The target is the SUKH-4 immunity protein of a toxin-antitoxin system from Actinomycetes.

Target sequence: MPTREQYLELWGEDNTVVPPLAEWRSSFSAPSSAWPEVDLLPLDMSVAFTAYLDGEYELFDQFEVRYEEEGDSQVFVILGKQPGTATNFFALDPDTGIVHLMDPEAVTLEQVNASYAVFMEFLYRFAQFVEADDGEETRPARAEVLEQELRVLDPTAFADREHYWPMLMMLLKGEL

Starting nanobody, numbered sequentially along the chain: EVQLVESGGGLVQAGGSLRLSCVASGIIDGLYFMAWYRQPPGNERDWVATILGKLIDYADSVKGRFTVSRDNAKNTLYLQMNSLEPEDTATYYCWDFGNRIWGQGTLVTVSS

Computed backbone of the complex, before any changes:
Amino acid sequence: MPTREQYLELWGEDNTVVPPLAEWRSSFSAPSSAWPEVDLLPLDMSVAFTAYLDGEYELFDQFEVRYEEEGDSQVFVILGKQPGTATNFFALDPDTGIVHLMDPEAVTLEQVNASYAVFMEFLYRFAQFVEADDGEETRPARAEVLEQELRVLDPTAFADREHYWPMLMMLLKGEL
Amino acid sequence: EVQLVESGGGLVQAGGSLRLSCVASGIIDGLYFMAWYRQPPGNERDWVATILGKLIDYADSVKGRFTVSRDNAKNTLYLQMNSLEPEDTATYYCWDFGNRIWGQGTLVTVSS
């Protein structure tokens, strides 16, 4: 796992926000392994992530999603959104620590990462990939290497080829 | 709510040029994460080019001949196709990653 100084060096001090990680550790049911030691989140991470939200939504707010089946509901915490969309949120499940991509208006849900900690690592590795870009001639091969590293870190992120990380990697490799 | 509409296809002689447009409605932040694909008659859909923020990638078969650009003020993605060959004959589609939607396609036919 990267250190706090490594995150700040890569993302930039003025491109980070501090989530209430201590409060989450103490109040959420998620296992302790879901939480990183580092209490940072990037504000803007290229095409992959942005913490800048539109409209009435605020970072780290909780919101409820109701499922028509069985009448169940679930609470999520907003971490950020997919750039270029209005409401495709990266959402933390406080009970499991799983990070989802979720659109509350379309009521869609897909798993992104098995935990908040590994989601942070994916964002870090993606930032390194972007920072080291040297053009289209090498980008597909470099994306293949990154994908293999990410599969080791979180195989569940790649369980469905139509999910977020697999789709992003396929686009970078020119294989979608 | 989000829709993509391609246009600009048509019949063109080999060596000619066409510019395709993909107008996106309902996208708020500009065109960050979009791609062009094509489906030759009777064949599978093939990747053509991608815009990922400032990063642009092209399939080997179109490098040097095709250029992707965008105009965020018009919510329009463009594909400039030069030096067209009969092998470029296909229905061309744009695709938006964030909203996971396809356009309806525009047919390009390149005659010899």

All structures and binding outcomes described here were computed, and none was measured.

The first mutant, G98S/R100K in the binder's CDR3, was predicted to be deleterious. The backbone of Gly98 had hydrogen-bonded to target Asn88, while Arg100 had formed a salt bridge with target Glu110 and a hydrogen bond to the backbone of Glu162. The mutant could not be placed reliably on the target, so its contacts were unknown. The starting design remained the baseline.

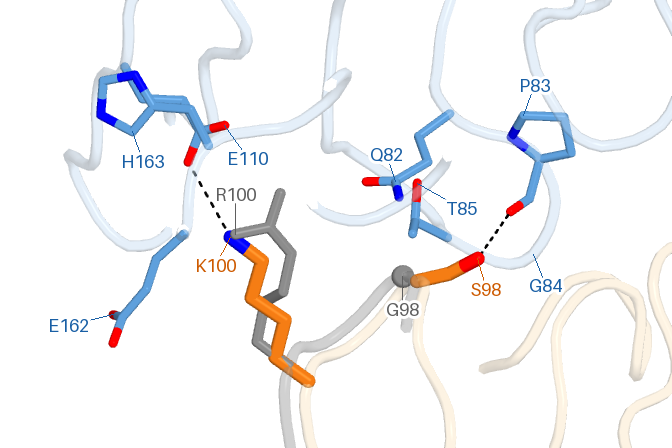
G98S/R100K near target Gln82 to Thr85, Glu110 and Glu162, with old side chains gray, new ones orange and target residues blue. Dashes in these pictures mark polar contacts in a single prediction; only those that persist from model to model count as bonds in the text.

With I28S/F33T/L52A/I56Y, spanning CDR1 and CDR2, predicted affinity increased, and this mutant became the baseline. The smaller Ser28, Thr33 and Ala52 gave up most of their predecessors' packing against target Ala86, Val47, Leu168, Leu171 and Leu172, while Tyr56 preserved a backbone hydrogen bond to target Arg139. Binder Tyr32 gained packing against target Ser46 and Val47 and a hydrogen bond to the Ser46 backbone, which may have compensated.

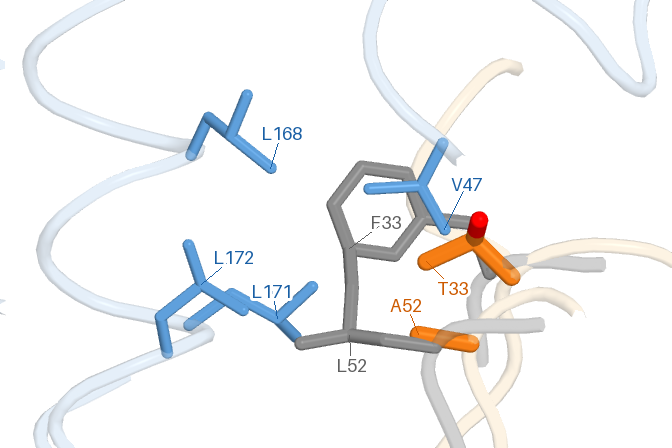
F33T/L52A beside target Val47, Leu168, Leu171 and Leu172.

Y56R in CDR2 left computed binding about the same and was not kept. Arg56 only grazed target Glu136 and Arg139 and lacked the backbone hydrogen bond of Tyr56, suggesting that neither that bond nor the aromatic ring was essential.

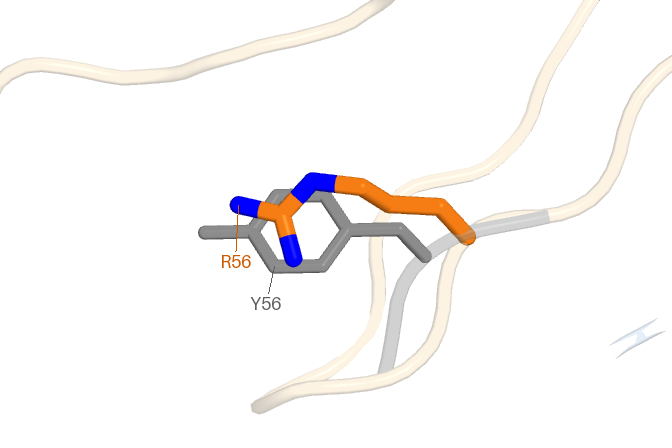
Y56R, with no target residue close enough to be drawn.

The modelled interaction got stronger with Y32F/D57N, and both replacements were carried forward. In CDR1, Phe32 lost the hydrogen bond to target Ser46 and lay against Pro83 and Gly84. In CDR2, Asp57 had formed a salt bridge with target Arg139 but sat close to the likewise negative Glu136. Neutral Asn57 hydrogen-bonded to Arg139 and the backbone of target Leu172. Relief of repulsion was a plausible cause, although neither replacement was tested alone.

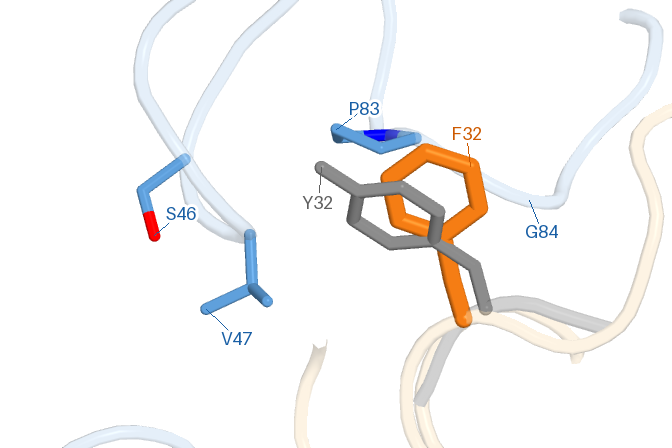
Y32F beside target Ser46, Val47, Pro83 and Gly84.

T50P/Y56N/G98A/N99K, in CDR2 and CDR3, was expected to hurt severely and was discarded. Binder Thr50 had rested on target Leu171, and Tyr56, Gly98 and Asn99 had hydrogen-bonded to target Arg139, Asn88 and Gly84, respectively. No dependable bound arrangement emerged. Introducing proline or removing glycine restricts the backbone, so either might have distorted a binding loop.

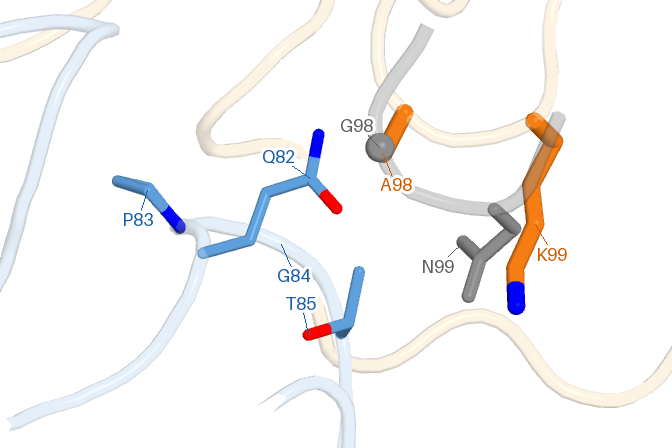
G98A/N99K near the target loop from Gln82 to Thr85.

The single replacement Y56T was predicted to be neutral, leaving the baseline as it was. Binder Thr56 made the same backbone hydrogen bond to target Arg139 as tyrosine had, another sign that the side chain here mattered little.

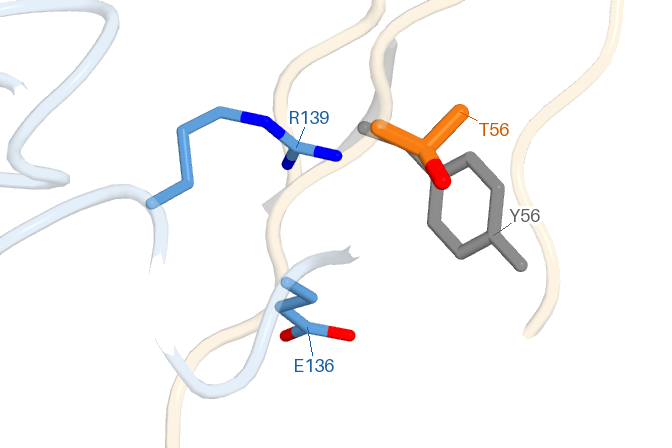
Y56T beside target Glu136 and Arg139.

For G53M/Y58R in CDR2, predicted affinity was essentially unchanged, and neither replacement was retained. Both binder positions had been only marginally in contact. Met53 now packed against target Ser46 and Val47, and Arg58 made a salt bridge and a backbone hydrogen bond with target Glu136. The contacts did not explain why these additions brought no gain.

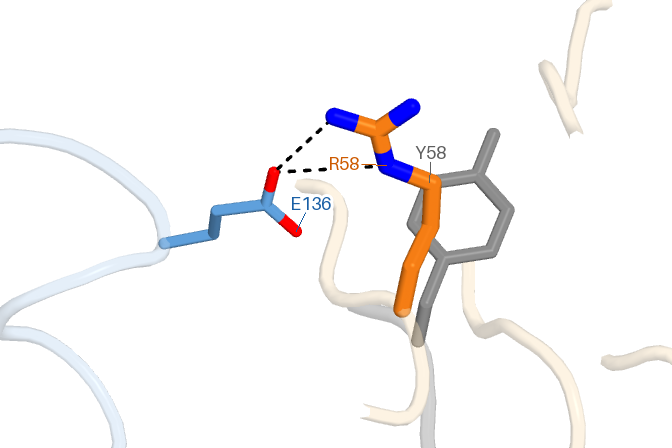
Y58R beside target Glu136.

Computed binding went down with A52S/N57D in CDR2, so the baseline stood. Ser52, like alanine, merely brushed target Val47. Asp57 lost the asparagine's hydrogen bonds to target Arg139 and Leu172 and put a negative charge back beside Glu136. This supported the idea of repulsion, though a polar serine near a hydrophobic surface may also have contributed.

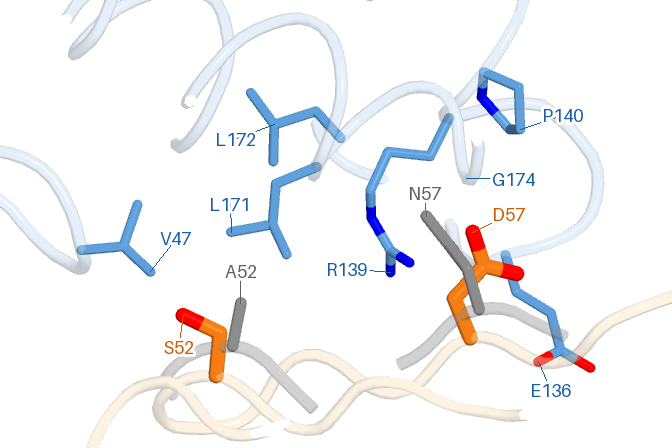
A52S/N57D with target Val47, Glu136, Arg139 and Leu172.

N57T/G98V made the modelled interaction much weaker and was set aside. Binder Thr57 still hydrogen-bonded to target Arg139 and packed against Pro140, but lost the bond to Leu172. Binder Val98 exchanged the backbone bond to target Asn88 for packing against Gln82 and Thr85. All three mutants lacking Gly98 had now fared poorly, hinting that CDR3 needed glycine's conformational freedom, although each carried other replacements.

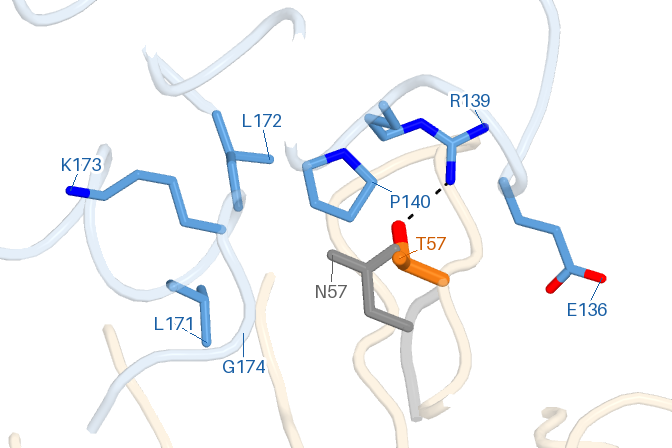
N57T among target Glu136, Arg139, Pro140 and Leu171 to Gly174.

Y58H in CDR2 was predicted to be beneficial and entered the baseline. Whereas tyrosine had scarcely reached target Glu136, His58 hydrogen-bonded to it through both backbone and side chain. Elsewhere, binder Gly98 lost its bond to target Asn88. Because Arg58 had also engaged Glu136, in a double mutant that gained nothing, the benefit may have reflected the particular fit of the compact histidine ring.

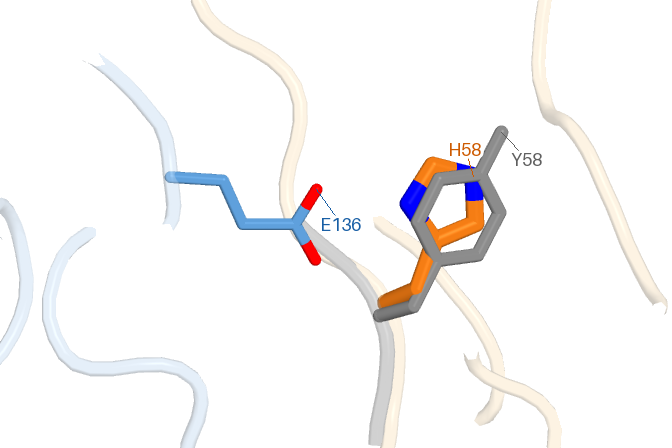
Y58H beside target Glu136.

Next, A52L/Y56G in CDR2 raised predicted affinity, and both replacements were kept. Restored Leu52 packed against target Val47, Leu171 and Leu172, a hydrophobic patch that alanine had hardly reached, while Gly56 maintained the backbone bond to target Arg139. Better burial of the patch was a reasonable explanation. However, an earlier mutant had improved while losing Leu52, so leucine's value may have depended on its neighbours, and glycine may have contributed too.

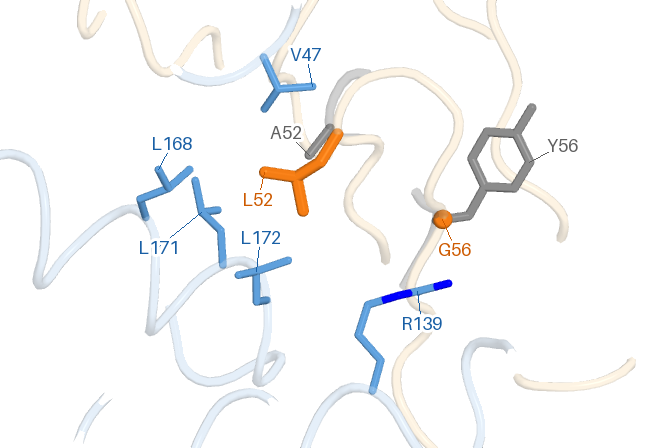
A52L/Y56G with target Val47, Arg139, Leu168, Leu171 and Leu172.

S28E/F32M/N99W/R100K, in CDR1 and CDR3, was expected to hurt and was not adopted. Glu28 brought a negative charge near target Asp54, and Met32 lost the packing against target Gly84. Lys100 kept arginine's polar contacts but not its contact with target Met167. These costs perhaps outweighed the new packing of Trp99 against target Thr85 and Ala86.

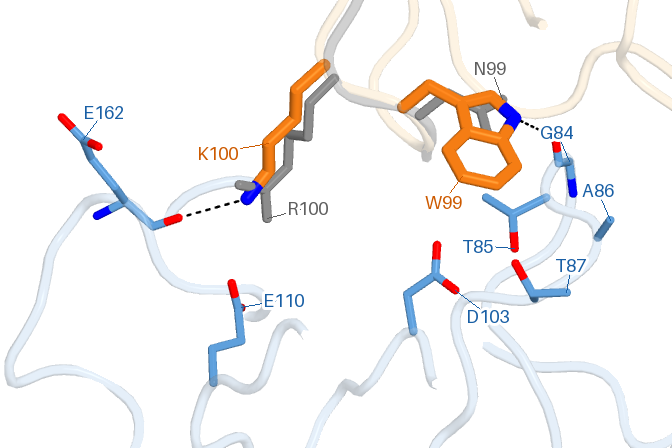
N99W/R100K near target Gly84 to Thr87, Glu110 and Glu162.

With F97W in CDR3, computed binding held roughly steady, and phenylalanine stayed in the baseline. Both rings packed against target Tyr164, Met167, Leu168 and Leu171. This hydrophobic helical surface seemed to accept either aromatic side chain without rewarding the larger one.

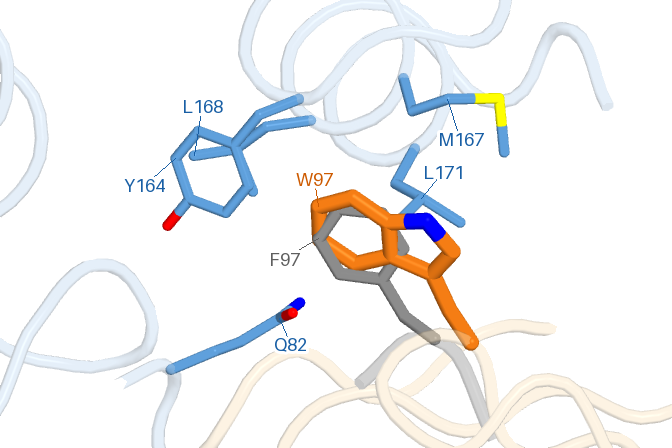
F97W against target Gln82, Tyr164, Met167, Leu168 and Leu171.

Predicted affinity decreased sharply for I27L/S28K/D29E/N57I, which was dropped. In CDR1, Leu27 loosened the contact with target Gly84, Lys28 remained at the fringe of target Asp54, and Glu29 reproduced aspartate's contacts, including a salt bridge with target Lys81. In CDR2, nonpolar Ile57 offered only packing where asparagine had hydrogen-bonded to target Arg139 and the backbones of Leu171 and Leu172. Leaving those polar groups without a substitute partner may have been costly.

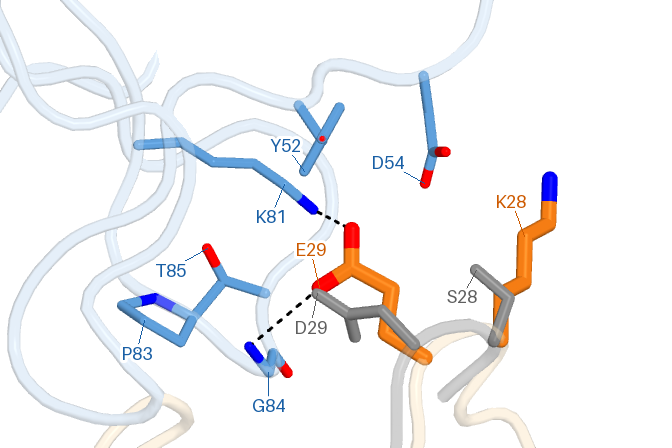
S28K/D29E near target Asp54, Lys81 and Pro83 to Thr85.

F32V/T50Y strengthened the modelled interaction and became the baseline. In CDR1, Val32 kept the contact with target Pro83 and traded Ser46 and Gly84 for hydrophobic Val47. In CDR2, Tyr50 extended threonine's packing from target Leu171 to Leu172 and hydrogen-bonded to Arg139. Binder Asn57 gave up its bonds to those three residues for one to the backbone of target Glu136. A ring tipped with a hydroxyl plausibly suited this boundary between nonpolar and charged surface, but the effects of the two replacements could not be separated.

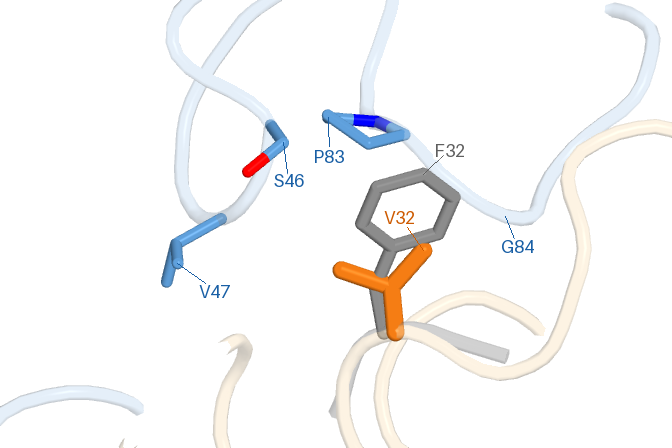
F32V beside target Ser46, Val47, Pro83 and Gly84.

This mutant was the best overall, with predicted binding far stronger than that of the starting nanobody, from which it differed by I28S/Y32V/F33T/T50Y/I56G/D57N/Y58H. Its interface was modelled with confidence.

Final sequence: EVQLVESGGGLVQAGGSLRLSCVASGISDGLVTMAWYRQPPGNERDWVAYILGKLGNHADSVKGRFTVSRDNAKNTLYLQMNSLEPEDTATYYCWDFGNRIWGQGTLVTVSS

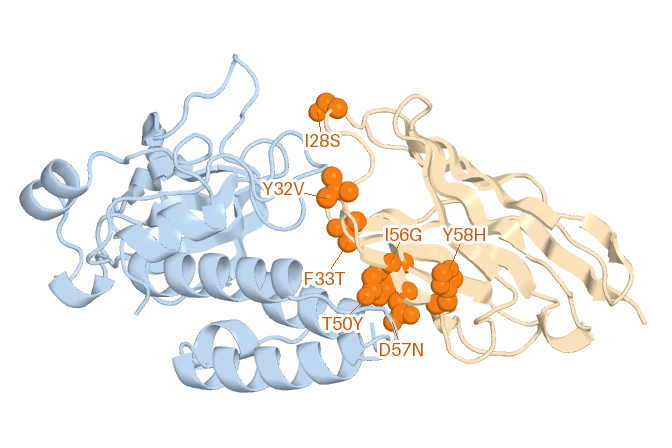
The whole final complex, with the target pale blue, the binder pale orange and side chains that differ from the start as orange spheres.

The predictions favored a binder that covered the target's hydrophobic surface at Val47, Tyr164, Met167, Leu168, Leu171, Leu172 and Leu176 with aromatic or aliphatic side chains, here Tyr37, Tyr50, Leu52, Trp95 and Phe97. A nonpolar residue at binder position 32 suited target Pro83. Around this core, binder Asp29 and Arg100 paired with the opposite charges of target Lys81 and Glu110, though neither was varied alone. Near target Glu136 and Arg139, the preferred designs carried hydrogen-bonding side chains at binder positions 50, 57 and 58, with histidine at 58 the only replacement predicted to help when tested singly. Position 56 made contact through its backbone and tolerated varied side chains.

On the evidence of combined replacements, the predictions argued against adding acidic residues near target Asp54 or Glu136, exchanging binder Asn57 for aspartate, threonine or isoleucine, putting proline at position 50, and replacing Gly98.